A surface that mixes greasy side chains with charged ones poses an awkward problem: a binder has to cover the hydrocarbon without stranding the charges away from water. This site, on a RelE/ParE family toxin from a type II toxin-antitoxin system of Phenylobacterium aquaticum, was such a surface, with leucines and isoleucine lying among arginines and an aspartate. All structures and outcomes here came from computation, not measurement.

Target sequence: MRRLIISLEGQVDISGILAHSAEAFGLNARSRYRTLLDVALRDLINDPNLVGSQVRAELGAGVRVYSLRNSRQRARVSGGTVSEPRHVIVYEYDEAQVRVMRILHEAMDLARHIHPSSPL

Starting minibinder, 69 residues: MTRVEEFMKQLQEEFADDLVGMLLHLLDPRFTEEEYRELRRYIREAEKEDPEKYREALEVLNSVFPEDQ

Predicted structure:
């Protein structure tokens, strides 16, 4: 099993998403979004090449993007699931780690929010 | 039990072997500044007994609620 590393920016992204969900849609929506993030992160740890993951080399060598919508069904709980997840996980990985760089809204220009990868 | 004490109990019991769940629980903002200071004190005490887990918890807390000076 790979270790999960979440960048400082990615941690702030998650906190902001959960705060906004609570403020805009209430505590149950926040709880469903947190469950969705949990399932999505575990999905990436288990298989960072899973169906729904896309190579995005223009964002940096080895950079991949995974929409939270692809984990929606596995995140279903008795209160339902997030109906229209709008965020994507921007990450890279190797045999030891999955490294989450950002969690951004799909409408954003990802290139403007991603640090260029260094060679190697 | 205070909101912070209840939160710490959840970290210690529900997320005992669940690093992803623990990190997401910490990143879920819900406390006043005073409550975050109290939470940091509790996590520092827990770190004495389980340094590997709670050092990471402390780092995550500090990313969303940095220490003053």
């Amino acid at each position: 099993m790979r270790r999960l590393i979440i960048s400082l920016e990615g941690q702030v992204d998650i906190s902001g998403i959960l705060a906004h969900s609570a403020e805009a849609f209430g505590l149950n929506a926040r709880s469903r979004y947190r469950t969705l993030l949990d399932v999505a992160l575990r999905d990436l740890i288990n298989d960072p090449n899973l169906v729904g993951s896309q190579v995005r080399a223009e964002l940096g060598a080895g950079v991949r993007v995974y929409s939270l919508r692809n984990s929606r069904q596995r995140a279903r709980v008795s209160g339902g699931t997030v109906s229209e997840p709008r965020h994507v996980i921007v990450y890279e990985y190797d045999e030891a780690q999955v490294r989450v760089m950002r969690i951004l809204h799909e409408a954003m220009d990802l290139a403007r929010h991603i640090h260029p990868s260094s060679p190697l | 039990m205070t909101r912070v004490e209840e939160f710490m109990k959840q970290l210690q019991e529900e997320f005992a072997d669940d690093l992803v769940g623990m990190l997401l629980h910490l990143l879920d903002p819900r406390f006043t500044e005073e409550e975050y200071r109290e939470l940091r004190r509790y996590i520092r005490e827990a770190e004495k007994e389980d340094p590997e887990k709670y050092r990471e918890a402390l780092e995550v807390l500090n990313s969303v609620f940095p220490e003053d000076q």

The binder's second helix laid Val20, Leu24 and Leu27 against the target's helices. In the flanking loops, its Asp18 paired with target Arg42, and its Asp28 with target Arg30 and Arg34. Each mutant was made from, and compared with, the best design so far, called the reference.

## Mutant 1: positions 18 and 20

Asp18Asn + Val20Phe was predicted to weaken binding greatly. Binder Asp18 had formed a salt bridge with target Arg42, while Val20 had rested against target Asp38, Leu41 and Arg42. The mutant could not be placed reliably, so crowding by the aromatic ring was only a possible explanation.

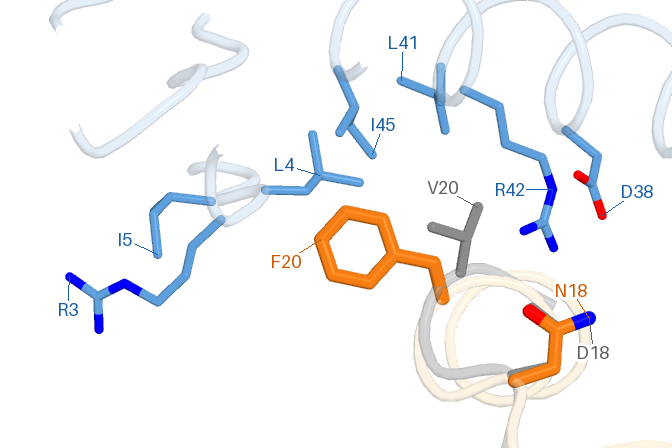
Asp18Asn + Val20Phe overlaid on the reference pose near target Asp38, Leu41 and Arg42, with old side chains gray, new ones orange and target residues blue. These views use one predicted model apiece and draw its polar contacts as dashes; the discussion ignores those that don't recur across predictions.

## Mutant 2: arginine at 28

Asp28Arg ranked far lower than the reference. The binder's aspartate had touched target Leu18 and formed salt bridges with target Arg30 and Arg34. No dependable complex emerged, but putting a positive charge beside those arginines probably turned attraction into repulsion.

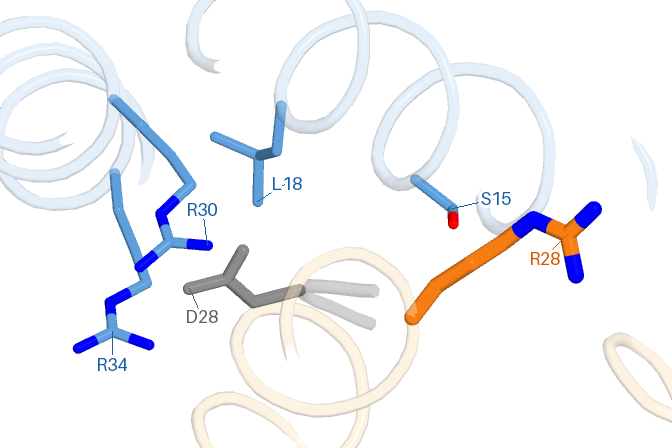
Asp28Arg overlaid on the reference pose beside target Leu18, Arg30 and Arg34.

## Mutant 3: glycine at 28

With Asp28Gly, predicted affinity decreased sharply, and the binder's placement was uncertain. Glycine brings no repelling charge, so losing the carboxylate that faced target Arg30 and Arg34 may have been damaging enough, although a floppier loop could also have contributed.

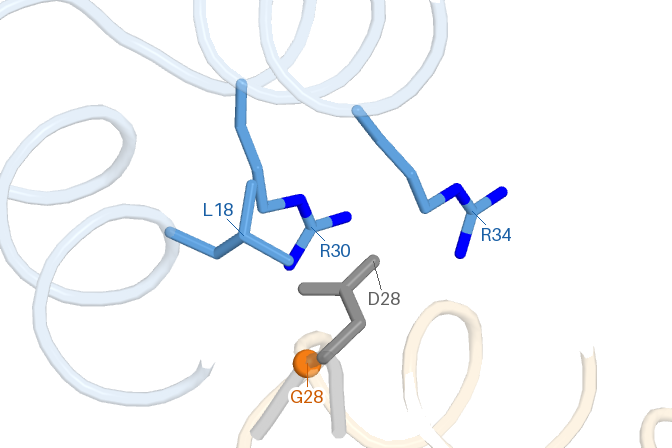
Asp28Gly superimposed on the reference pose with target Leu18, Arg30 and Arg34.

## Mutant 4: positions 21 and 24

Gly21Asn + Leu24Glu was expected to hurt badly. Binder Gly21 had only grazed the target, whereas Leu24 had nestled among target Ile14, Arg34, Leu37, Asp38 and Leu41. Burying a carboxylate there, beside an aspartate, was probably costly. With no trustworthy pose, crowding by the new asparagine also remained possible.

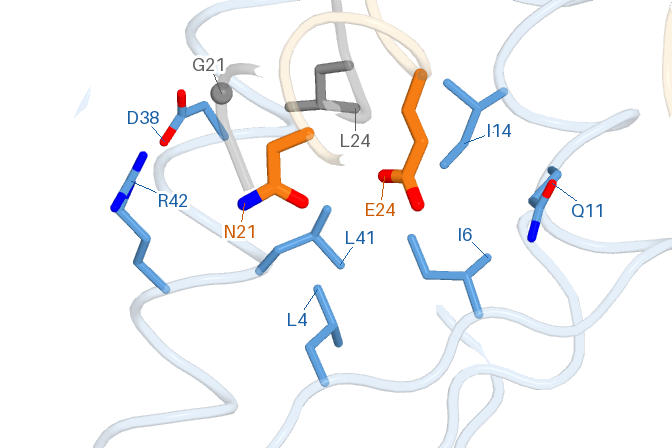
Gly21Asn + Leu24Glu laid over the reference pose near target Ile14, Asp38, Leu41 and Arg42.

## Mutant 5: positions 27 and 28

Leu27Ile + Asp28Gln ranked much lower and gave no reliable complex. Binder Leu27 had leaned on target Gln11 and Ile14, with a backbone hydrogen bond to Ser15. Neutral glutamine could not supply Asp28's salt bridges, which fitted the earlier losses at that position, though isoleucine may have shared the blame.

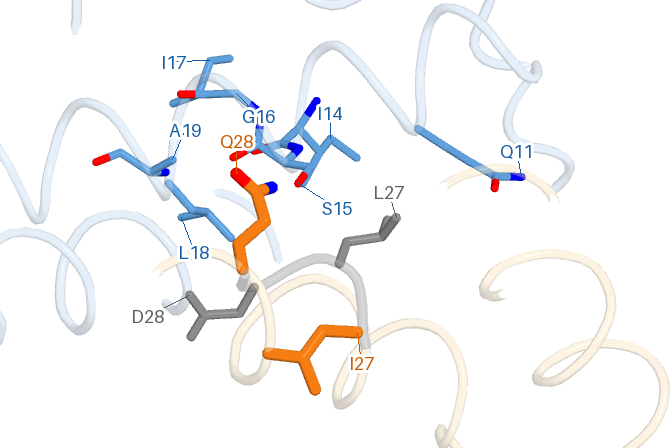
Leu27Ile + Asp28Gln overlaid on the reference pose near target Gln11, Ile14, Ser15 and Leu18.

## Mutant 6: asparagine at 18

Asp18Asn left predicted affinity about the same and was not kept. The binder traded its salt bridge with target Arg42, and an unfavorable approach to target Asp38, for hydrogen bonds to both. Those effects may have cancelled. The result also pointed to Val20Phe as the likely culprit in the first mutant.

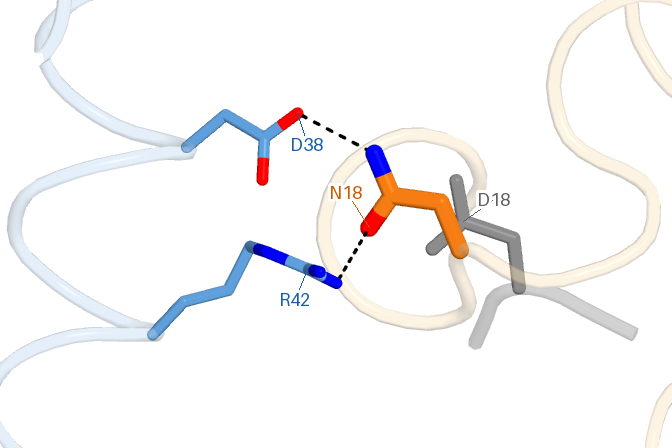
Asp18Asn beside target Asp38 and Arg42.

## Mutant 7: leucine at 20

Val20Leu was predicted to strengthen binding greatly, and this mutant became the reference. Leucine met the same target residues as valine had: Asp38, Leu41 and Arg42. Binder Leu24 even lost contact with target Leu37 and Leu41, so the contacts alone did not explain the gain. Leucine's extra reach plausibly filled the space more snugly without the bulk of phenylalanine.

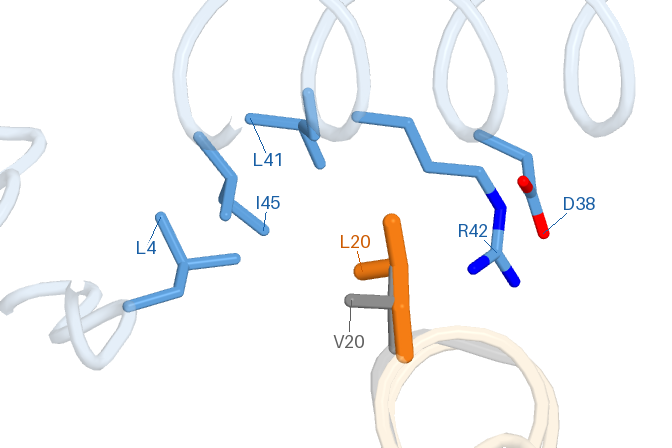
Val20Leu among target Leu4, Asp38, Leu41, Arg42 and Ile45.

## Mutant 8: positions 19 and 53

Leu19Arg + Lys53Arg ranked higher, and both mutations were carried forward. Binder Leu19 had made no lasting contact, but arginine hydrogen-bonded to the backbone of target Leu4, in a strand, despite the like charge of target Arg3 nearby. Binder Leu24 also regained target Leu37, and Pro29 gained a backbone hydrogen bond with target Arg30. Position 53 stayed off the interface, making Arg19 the likelier contributor, though it was never tested alone.

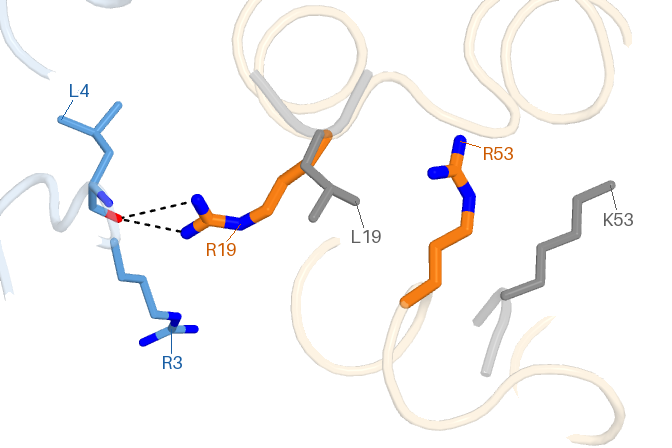
Leu19Arg + Lys53Arg, shown with target Arg3 and Leu4.

## Mutant 9: positions 19 and 29

Predicted affinity decreased with Arg19Lys + Pro29Ser. Lysine preserved the charge but lost the hydrogen bond to target Leu4, perhaps lacking arginine's reach. In the binder's loop, serine gave up proline's contacts with target Ser15, Ala19 and Arg30. Either loss could have accounted for the drop.

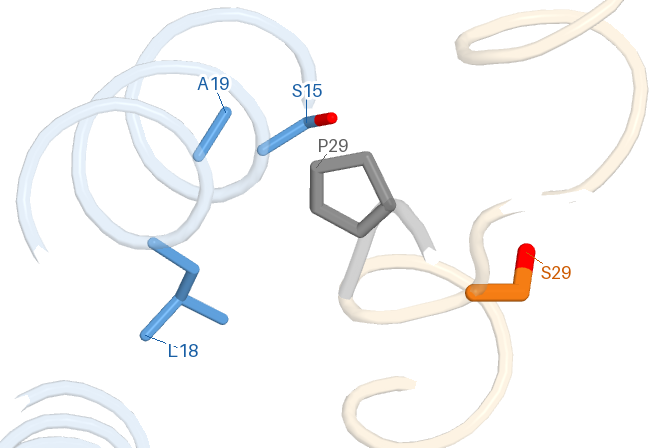
Pro29Ser near target Ser15, Leu18 and Ala19.

## Mutant 10: proline at 16

Ala16Pro ranked about level with the reference, which was retained. Neither residue in this binder loop engaged the target steadily. Shifts elsewhere, including loss of the hydrogen bond from binder Ser63 to target Gln11, had little apparent net effect.

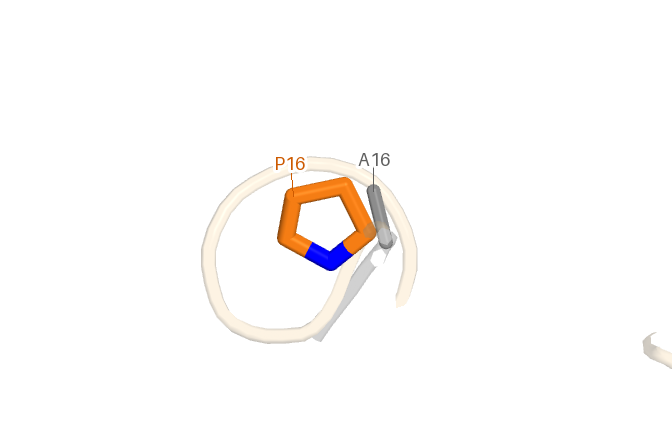
Ala16Pro, with no target residue close enough to draw.

## Mutant 11: asparagine at 50

Asp50Asn was expected neither to help nor to hurt, and was set aside. This binder loop position had no persistent target contact before or after, so its charge seemed to matter little.

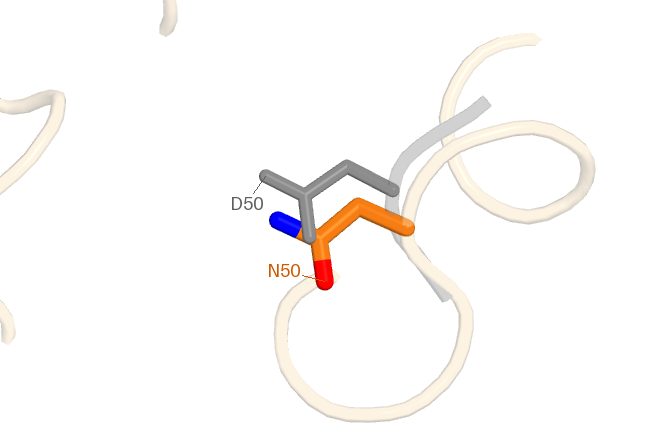
Asp50Asn, with no target residue within drawing range.

## Mutant 12: positions 19 and 30

Arg19Asn + Arg30Glu brought a large decrease in predicted affinity. The binder's own Arg30 had sat near target Arg30 and Arg34, and glutamate replaced that like-charge encounter with a salt bridge to target Arg30. However, Asn19 lost the bond to target Leu4, while binder Leu20 and Leu24 slipped away from target Asp38 and Leu37, respectively. The new charge pair apparently could not make up for the accompanying losses.

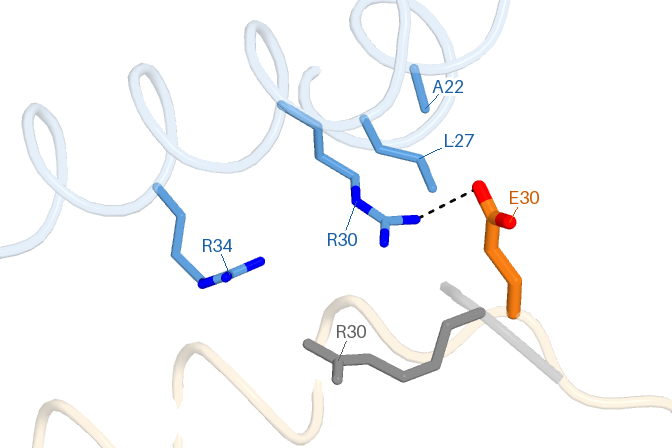
Binder mutation Arg30Glu near target Ala22, Leu27, Arg30 and Arg34.

## Mutant 13: positions 30 and 33

Arg30Gln + Glu33Pro increased predicted affinity and became the reference. Neither new residue held a steady target contact, but glutamine removed a positive charge from beside target Arg30 and Arg34. Relief of repulsion was one plausible reason, and proline might have steadied the binder's third helix. Their contributions were not separated.

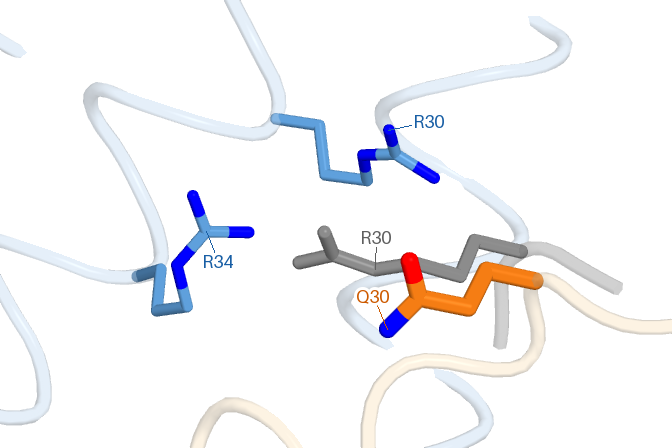
Binder mutation Arg30Gln beside target Arg30 and Arg34.

## Mutant 14: positions 18 and 24

Asp18His + Leu24Ala ranked far lower, with no convincing bound arrangement. Alanine was probably too short to cover target Ile14, Arg34, Leu37 and Asp38 as binder Leu24 had. Histidine also removed the charge that paired with target Arg42, although asparagine had earlier been tolerated there.

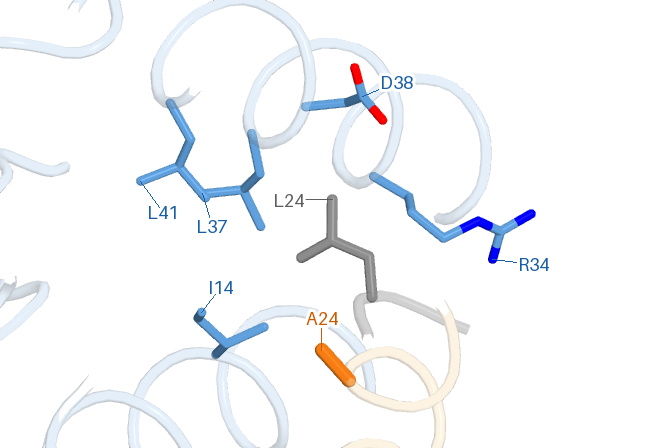
Leu24Ala overlaid on the reference pose among target Ile14, Arg34, Leu37, Asp38 and Leu41.

## Mutant 15: positions 18 and 20

Asp18Glu + Leu20Met was predicted to weaken binding substantially. Glutamate kept the salt bridge with target Arg42, and methionine kept target Leu41 and Arg42 while exchanging Asp38 for Leu4. Binder Leu24, meanwhile, lost its packing against target Arg34 and Leu37. The longer side chains may have nudged the helix out of its seat, despite conserving the chemistry.

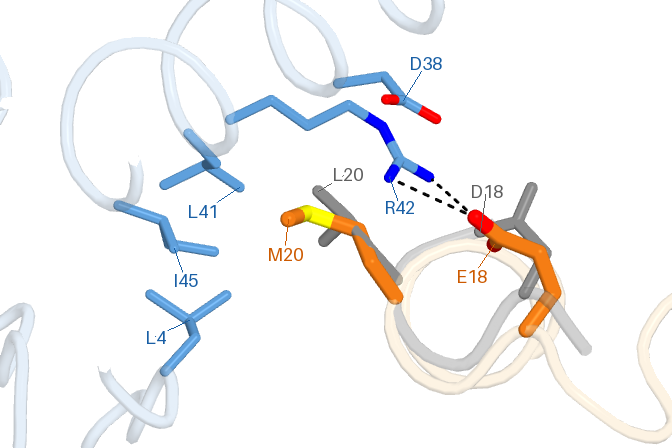
Asp18Glu + Leu20Met with target Leu4, Asp38, Leu41 and Arg42.

## Mutant 16: positions 24 and 56

Leu24Ala + Glu56Asp was expected to hurt severely and could not be positioned with confidence. Binder Glu56 had merely brushed target Arg3, whereas Leu24 had covered the patch around target Ile14 and Leu37. Leu24Ala had now accompanied large drops with different partners, making the lost leucine the probable cause.

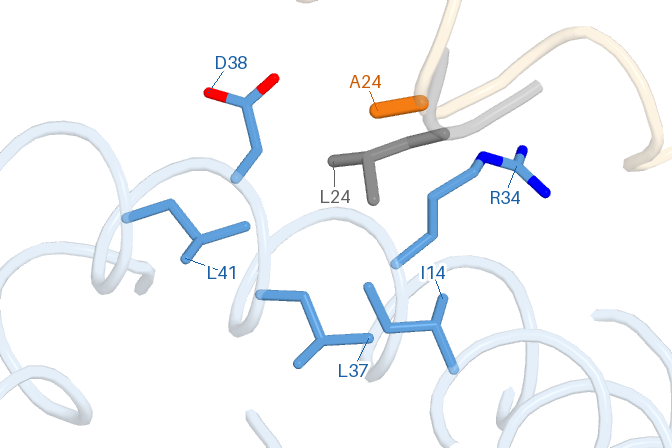
Leu24Ala superimposed on the reference pose facing target Ile14, Arg34, Leu37, Asp38 and Leu41.

## Mutant 17: positions 19 and 27

Predicted affinity decreased steeply with Arg19Glu + Leu27Ile. Isoleucine retained leucine's contacts with target Gln11, Ile14 and Ser15. Glutamate lost the backbone bond to target Leu4 and formed no lasting pair with target Arg3, despite their opposite charges. That cast suspicion on position 19, though isoleucine's branching could also have disturbed the helix, where binder Leu24 lost target Leu37.

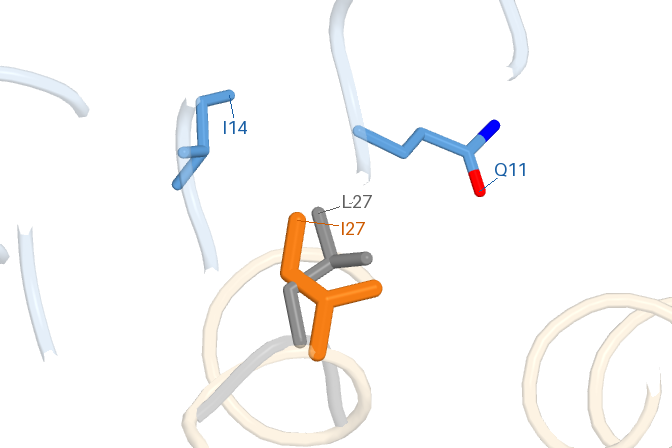
Leu27Ile against target Gln11 and Ile14.

## Mutant 18: phenylalanine at 24

Leu24Phe ranked far below the reference. The ring still touched target Ile14, Leu37 and Asp38 and reached Leu41, but both it and binder His25 stopped packing against target Arg34. Phenylalanine is amply hydrophobic, so the likely problem was fitting a broad, flat ring where leucine had sat.

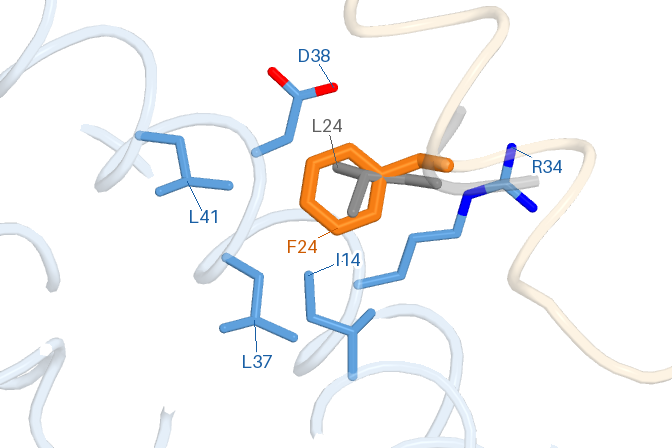
Leu24Phe among target Ile14, Arg34, Leu37, Asp38 and Leu41.

## What the target wanted

The best design overall was mutant 13, carrying Leu19Arg + Val20Leu + Arg30Gln + Glu33Pro + Lys53Arg. It ranked far higher than the start, and its interface was predicted with confidence.

Final sequence: MTRVEEFMKQLQEEFADDRLGMLLHLLDPQFTPEEYRELRRYIREAEKEDPERYREALEVLNSVFPEDQ

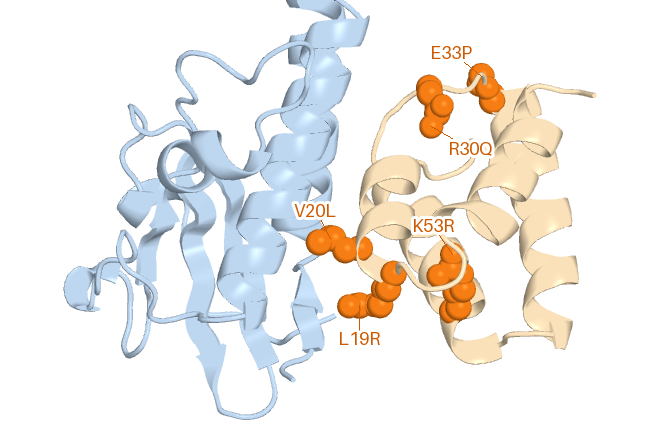
The final complex, with the target pale blue, the binder pale orange and side chains that differ from the start as orange spheres.

The predictions favored a binder helix presenting medium-sized aliphatic side chains: Leu20 against target Asp38, Leu41 and Arg42, and Leu24 against target Ile14, Arg34, Leu37 and Asp38. Val20Leu was the only gain traced to a single mutation. Binder His25 added a hydrogen bond to target Arg34, while Leu27 and Pro29 extended the packing along the target helix from Gln11 to Ala19, though none was tested alone.

Around that core, the predictions favored aspartate at binder position 28, facing target Arg30 and Arg34, and accepted either aspartate or asparagine at 18. Paired mutations gave more tentative support to arginine at 19, reaching the backbone of target Leu4, and to neutral glutamine at 30.

The changes to avoid, on this computed evidence, were aromatic rings at binder positions 20 and 24, replacement of Asp28, and probably a small or charged residue at 24. Lengthening 18 and 20 together also ranked poorly, suggesting that this site needed a close match in shape as well as in charge.